Biochemist: The target is a PEP-CTERM protein-sorting domain-containing protein from Roseateles: MFKQAAALLLSGAALLASSLAHADTVWAWSYSGSGVTASGTLTTGGAALVPEDILSISGTRNGQTILGLVPLGEDSNFLYDNKFVNDGAYFSEAGLLFDVGGGDAGHFNVYFFEGQHFDLQVIDGQAIEIPISFSVTAVPEAATYVYMALGLAGLGALSRRRRGVATSA

Our starting minibinder has 67 residues: MKKIVELLKKRADFLGPENEPAQELIDNLDNPEKYAEIFEELYEEWKKGKSDPELIIAAKIYLKEIQ

Predicted starting complex, target first:
Amino acid sequence: MFKQAAALLLSGAALLASSLAHADTVWAWSYSGSGVTASGTLTTGGAALVPEDILSISGTRNGQTILGLVPLGEDSNFLYDNKFVNDGAYFSEAGLLFDVGGGDAGHFNVYFFEGQHFDLQVIDGQAIEIPISFSVTAVPEAATYVYMALGLAGLGALSRRRRGVATSA
Amino acid sequence: MKKIVELLKKRADFLGPENEPAQELIDNLDNPEKYAEIFEELYEEWKKGKSDPELIIAAKIYLKEIQ
């Protein structure tokens, strides 16, 4: 127990410590409006006390998986800056742009304009704007370690069933 | 700046020549006082749900840049 278990525990602790040393801040977000619900997470490099680049986003919108951010400059139908600040507005008037697939029609802009959050889509030139209620909670660093541990356990289980196939992330 | 102007023109083109306020906005990009007057009219219409949301957002951002 001590020799083999200690090696496994030390290896696991080293992986978690390495993740902690480089860990991003994770923010749990959700929003809703007429005909729209969405939720997920996004990450920043720091505590977002001032606007910071969104490093990643994930979740769902109306049941569609968010594939990630649209890189700056890749969709000329929007002004977007992909920045986040933890201040109750969360976004500028430009806001973020995320992709759920299906081409440019699958791009959704979330922004704060004149005291209101909005979800915006452009389909064939037509702008479809939905007022939304947007909320954010920081995911505590301890909860981040639990998610990593559960992910490692899940990857281990999948590896046993699939026999040497690289695990999905 | 150039991306804001490109988007403004794209929205004005989509809205067409019959949307006189959008066309007047584009015609006055280099005239801050006139642009601001046109923007205030568009903004009042936006509050009523009558203006294109992409146009009004880009127009406000451009206005901040030229003031």
């Amino acid at each position: 127990m001590f020799k083999q278990a200690a090696a496994l525990l030390l290896s696991g602790a080293a992986l978690l410590a390495s993740s902690l040393a480089h860990a991003d801040t994770v923010w749990a977000w959700s929003y809703s409006g007429s005909g729209v619900t969405a939720s997920g997470t996004l990450t920043t490099g720091g505590a977002a006390l001032v606007p910071e680049d969104i490093l990643s986003i994930s979740g769902t919108r109306n049941g569609q998986t968010i594939l990630g951010l649209v890189p700056l400059g890749e969709d000329s139908n929007f002004l977007y800056d992909n920045k986040f600040v933890n201040d109750g507005a969360y976004f500028s008037e430009a806001g973020l742009l995320f992709d759920v697939g299906g081409g440019d029609a699958g791009h959704f802009n979330v922004y704060f304009f004149e005291g209101q959050h909005f979800d915006l889509q452009v389909i064939d030139g037509q702008a479809i704007e939905i007022p939304i209620s947007f909320s954010v909670t920081a995911v505590p660093e301890a909860a981040t370690y639990v998610y990593m541990a559960l992910g490692l356990a899940g990857l281990g289980a999948l590896s046993r069933r699939r026999r040497g196939v690289a695990t999905s992330a | 700046m150039k991306k804001i102007v490109e988007l403004l023109k794209k929205r004005a083109d989509f809205l067409g020549p019959e949307n006189e306020p959008a066309q007047e906005l584009i015609d006055n990009l280099d005239n801050p006082e006139k642009y601001a007057e046109i923007f205030e009219e568009l903004y009042e219409e936006w509050k009523k749900g009558k203006s294109d949301p992409e146009l009004i957002i880009a127009a406000k951002i451009y206005l901040k840049e030229i003031q």

Where do they meet?

Structural biologist: Binder helices 1, 3 and 4 cover target strands bearing Tyr111, Phe113, Phe118 and Leu120, and loops bearing Phe78, Leu79, Glu93 and Glu114. All structures and outcomes here are computed, without experimental support. Each mutant is built on and compared with the template, the best design so far.

Biochemist: Which way should W46Y/P53V/E54T shift affinity?

Structural biologist: Binder Trp46 touches target Phe113, Glu114 and Phe118; Pro53 meets target Ala127 and Glu129; Glu54 meets target Leu120 and Val122. Affinity likely drops. Tyr46 keeps only Phe113, Val53 only Glu129, and Thr54 hardly reaches, suggesting lost packing.

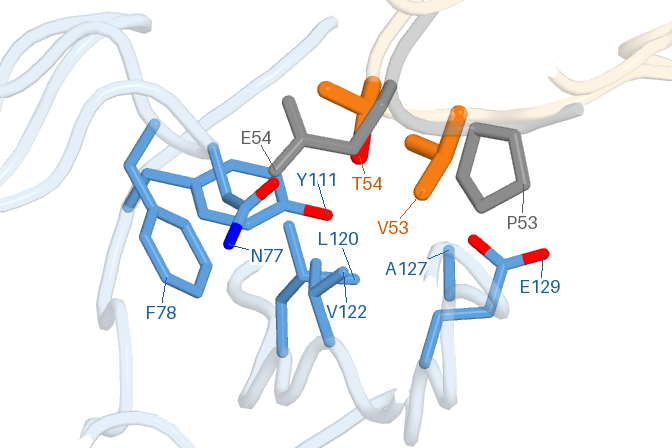
E54T and P53V near target Leu120 and Glu129, with old side chains gray, new ones orange and target residues blue. The close-ups each come from a single predicted structure, whose polar contacts are dashed; only those that persist from model to model count as bonds in the text.

Biochemist: Does K3E/F14G/P53A improve predicted affinity?

Structural biologist: Binder Lys3 grazes target Gly73 and Leu79, Phe14 covers target Gly125 and Gln126, and Pro53 sits as before. No, predicted affinity is far poorer. No reliable placement emerges, perhaps because glycine and alanine offer less surface.

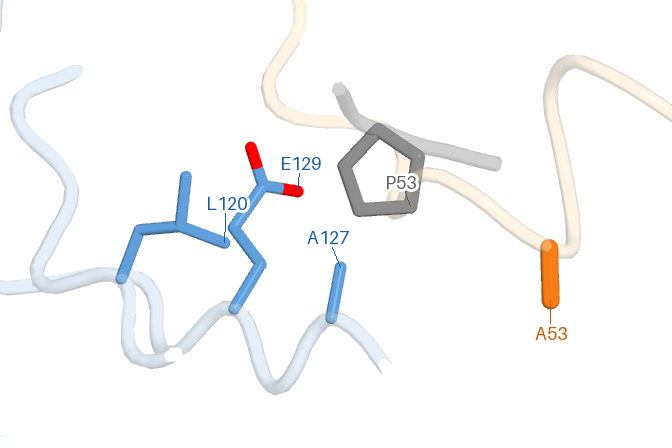
P53A, overlaid on the template's pose, near target Ala127 and Glu129.

Biochemist: What does K10S/W46N/K60L do?

Structural biologist: Binder Lys10 hydrogen-bonds to target Ser76 and Asn77, Trp46 covers the aromatic patch, and Lys60 touches target Phe113 and salt-bridges Glu114. It sharply lowers expected affinity. The docking is uncertain; polar and aromatic contacts plausibly go together.

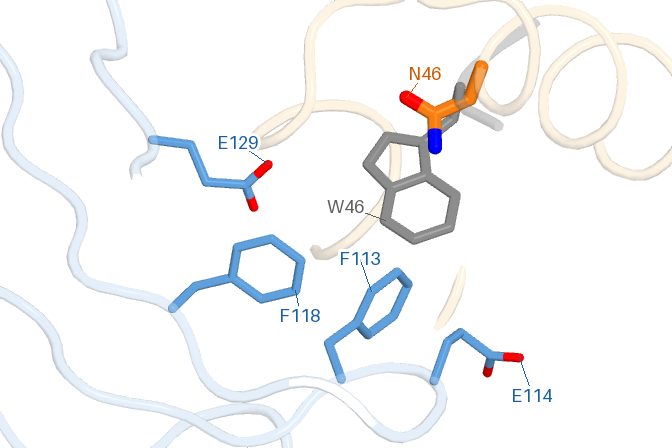
W46N, overlaid on the template's pose, near target Phe113 and Phe118.

Biochemist: Should I57K bind worse than the template?

Structural biologist: Binder Ile57 rests against target Tyr111 and Phe113. No, it is predicted to bind better and becomes the template. Lys57 retains Tyr111 and hydrogen-bonds to target Asn109 and the backbones of Leu79, Glu93 and Ala94. Its long stem apparently delivers an amine to oxygens that isoleucine cannot satisfy.

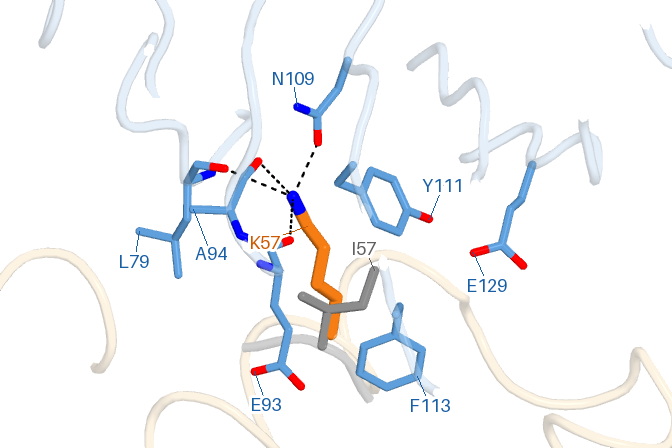
I57K among target Leu79, Glu93, Ala94, Asn109 and Tyr111.

Biochemist: Does A58Q weaken the modelled interaction?

Structural biologist: Binder Ala58 has no consistent target contact. Yes, the modelled interaction weakens greatly, with no dependable arrangement. Contacts don't explain this, though glutamine may crowd its neighbours.

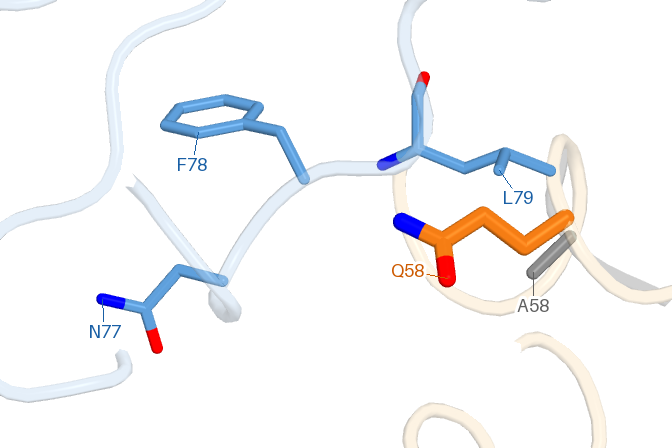
A58Q near target Asn77, Phe78 and Leu79.

Biochemist: Would R11E/F14M/E54D leave predicted binding unaffected?

Structural biologist: Binder Arg11 hydrogen-bonds to target Gly125's backbone, Phe14 covers that loop, and Glu54 touches target Leu120. No, predicted binding plunges. The geometry is unresolved, but glutamate cannot replace arginine as a donor, which may contribute.

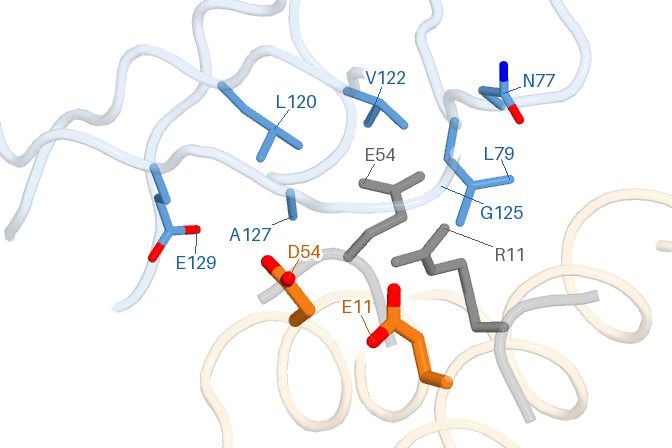
E54D and R11E near target Leu120 and Gly125.

Biochemist: Which direction do you predict for L7F/D52M/K57R?

Structural biologist: Binder Leu7 lies against target Asn77, Phe78 and Leu79, Asp52 skims target Ala127, and Lys57 holds its hydrogen bonds. Steeply downward in expected affinity, with no convincing complex. Bulkier residues at 7 and 57 may fit badly, but no swap is isolated.

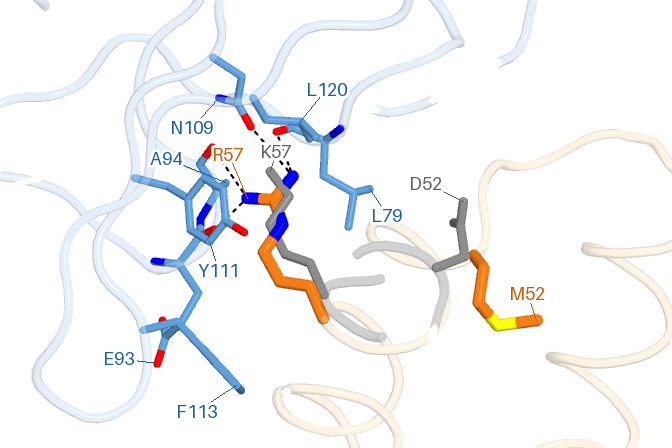
K57R and D52M with target Glu93, Asn109 and Tyr111.

Biochemist: Does E54D alone give better predicted affinity?

Structural biologist: Binder Glu54 leans on target Leu120. No, predicted affinity is much poorer, and placement is uncertain. Shorter aspartate may hold its charge awkwardly against hydrophobic surface, which could also account for R11E/F14M/E54D.

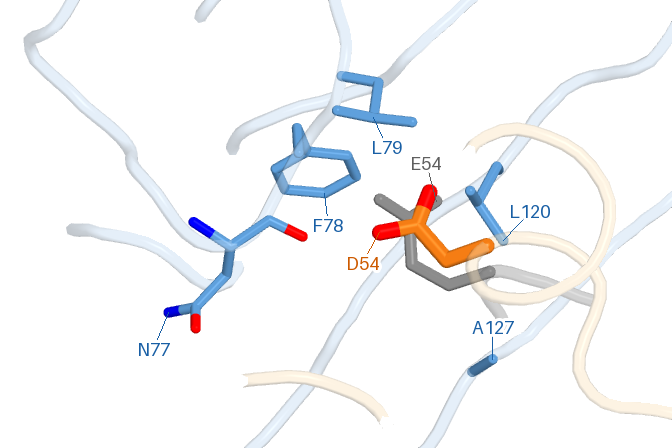
E54D near target Phe78 and Leu120.

Biochemist: What does K3E/L7K/W46Y do?

Structural biologist: Binder Lys3 brushes target Gly73, Leu7 meets the target's Phe78 loop, and Trp46 touches target Phe113 and Phe118 while hydrogen-bonding to Glu129. It lowers computed affinity greatly. Glu3 makes no lasting contact, Lys7 loses Asn77, and Tyr46 loses Phe118. Thinner aromatic packing is one possible cause.

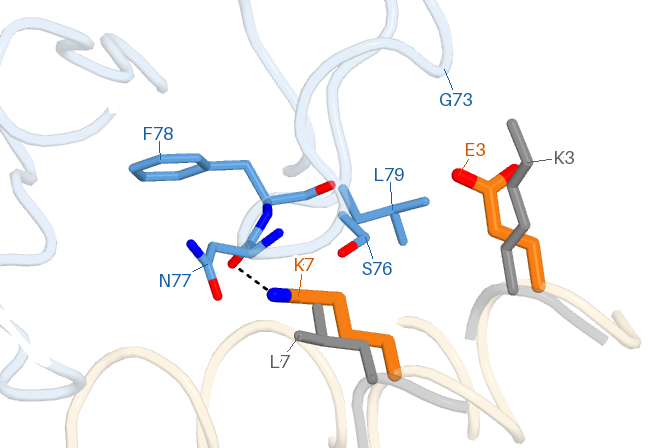
L7K and K3E near target Gly73, Phe78 and Leu79.

Biochemist: Should we expect E54L to bind worse?

Structural biologist: Binder Glu54 still rests on target Leu120. No, predicted binding is about the same, so the template stays. Leu54 adds target Phe78, Val122 and Ala127, perhaps offset by binder Leu7 losing target Asn77 and Trp46 losing its hydrogen bond.

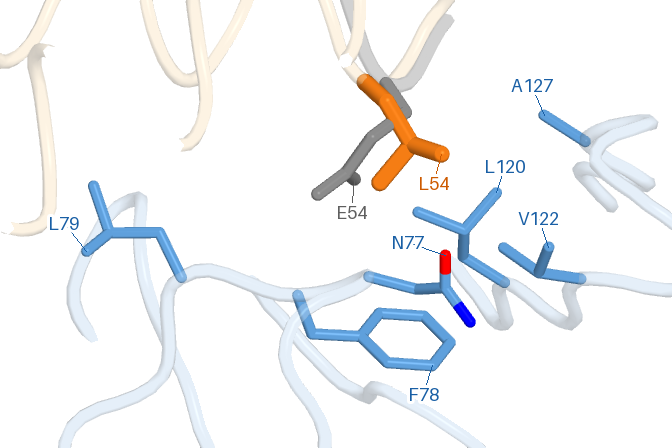
E54L among target Phe78, Leu120, Val122 and Ala127.

Biochemist: Does K57M weaken the predicted interaction?

Structural biologist: Binder Lys57 bonds to target Asn109 and nearby backbone. Yes, the prediction is far weaker. Met57 contacts target Glu93, Tyr111 and Phe113 without hydrogen bonds, suggesting that length cannot substitute for the amine.

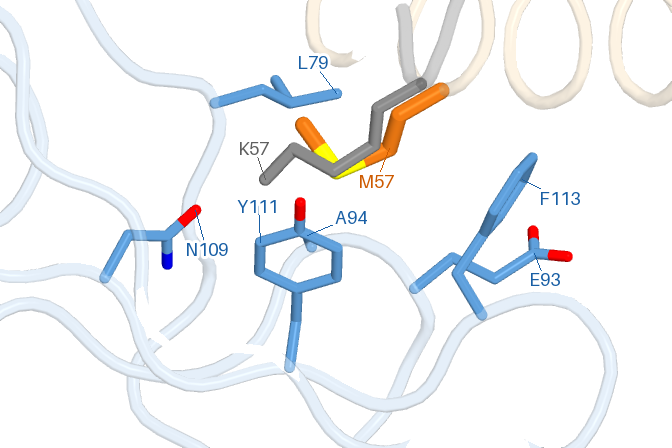
K57M near target Glu93, Tyr111 and Phe113.

Biochemist: Would F39Y leave modelled binding unaffected?

Structural biologist: Binder Phe39 has no regular target partner. Yes, it is essentially unaffected in the model. Tyr39 only grazes target Phe113 and Glu114, probably too lightly to matter, and isn't kept.

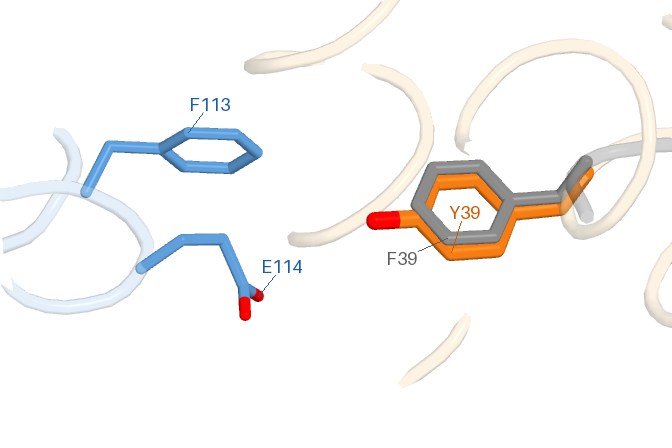
F39Y near target Phe113 and Glu114.

Biochemist: Which way should I61K move affinity?

Structural biologist: Binder Ile61 nestles against target Leu79, Glu93 and Ala94. Affinity likely falls a long way. No trustworthy docking appears; this spot may not tolerate a buried charge.

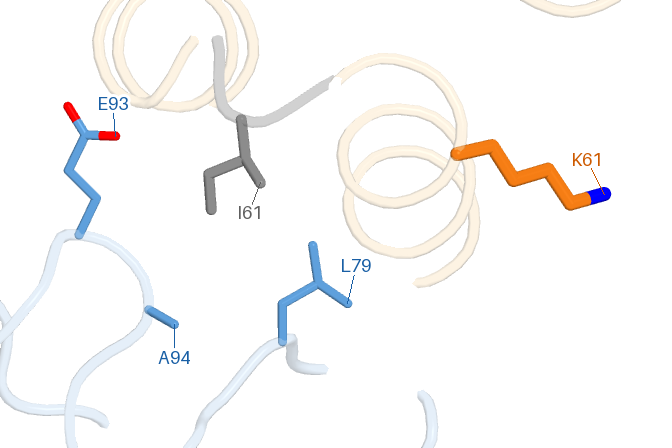
I61K, overlaid on the template's pose, near target Leu79, Glu93 and Ala94.

Biochemist: Does K57D beat the template?

Structural biologist: Binder Lys57 donates hydrogen bonds around target Glu93. No, expected affinity is far poorer, with no settled geometry. Aspartate is short, cannot donate those bonds, and probably repels Glu93.

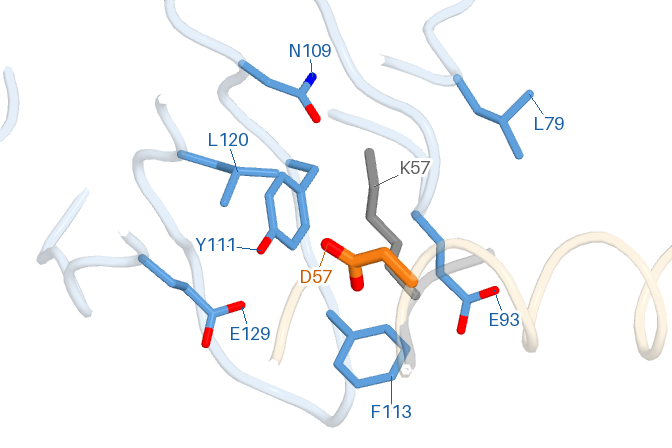
K57D, overlaid on the template's pose, near target Glu93 and Asn109.

Biochemist: What does K3E/P21K/E54L do?

Structural biologist: Binder Lys3 skims target Gly73, Pro21 lacks a steady partner, and Glu54 touches target Leu120. It raises predicted affinity and becomes the template. Leu54 contacts target Phe78, Leu120 and Val122, while Glu3 and Lys21 engage nothing consistently. Since E54L alone is neutral, contacts don't explain the gain.

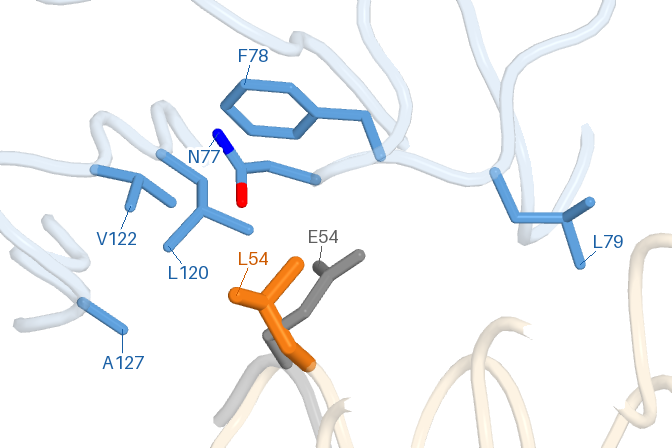
E54L beside target Phe78, Leu120 and Val122.

Biochemist: Should L7K bind worse than this template?

Structural biologist: Binder Leu7 now touches target Phe78 and Leu79. No, it is predicted to bind better, and is kept. Lys7 lies along target Ser76 through Leu79, hydrogen-bonding to the backbones of Asp75 and Phe78, which probably secures that loop. This casts suspicion on W46Y in K3E/L7K/W46Y, although the templates differ.

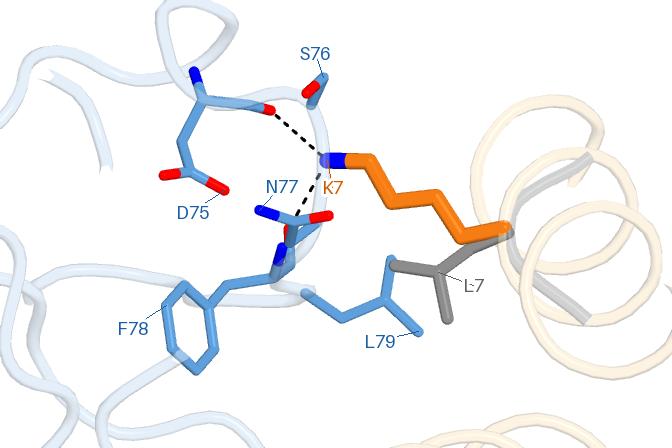
L7K along target Asp75 through Leu79.

Biochemist: Which design is best overall?

Structural biologist: The one carrying K3E/L7K/P21K/E54L/I57K, with a confidently modelled interface and far better predicted binding than the start: MKEIVEKLKKRADFLGPENEKAQELIDNLDNPEKYAEIFEELYEEWKKGKSDPLLIKAAKIYLKEIQ

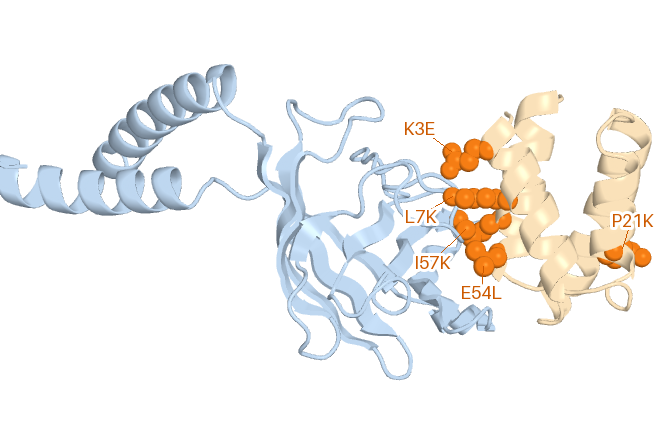
The final complex, target pale blue and binder pale orange, with side chains differing from the start as orange spheres.

Biochemist: So what does this target want?

Structural biologist: The predictions favor lysines at binder positions 7 and 57, reaching target backbone oxygens. Around them they favor hydrophobic packing: Trp46 on target Phe113 and Phe118, Ile61 on target Leu79 and Ala94, and Pro53 and Leu54 on target Leu120, though leucine gains only alongside other swaps. Binder Lys60 and Lys64 pair with target Glu93, while binder Lys10, Arg11 and Phe14 hold the loops, none of these five being tested singly.

They disfavor methionine or aspartate at binder position 57, aspartate at 54, glutamine at 58 and lysine at 61. Shrinking Trp46 also looks risky, though that evidence comes only from combined swaps.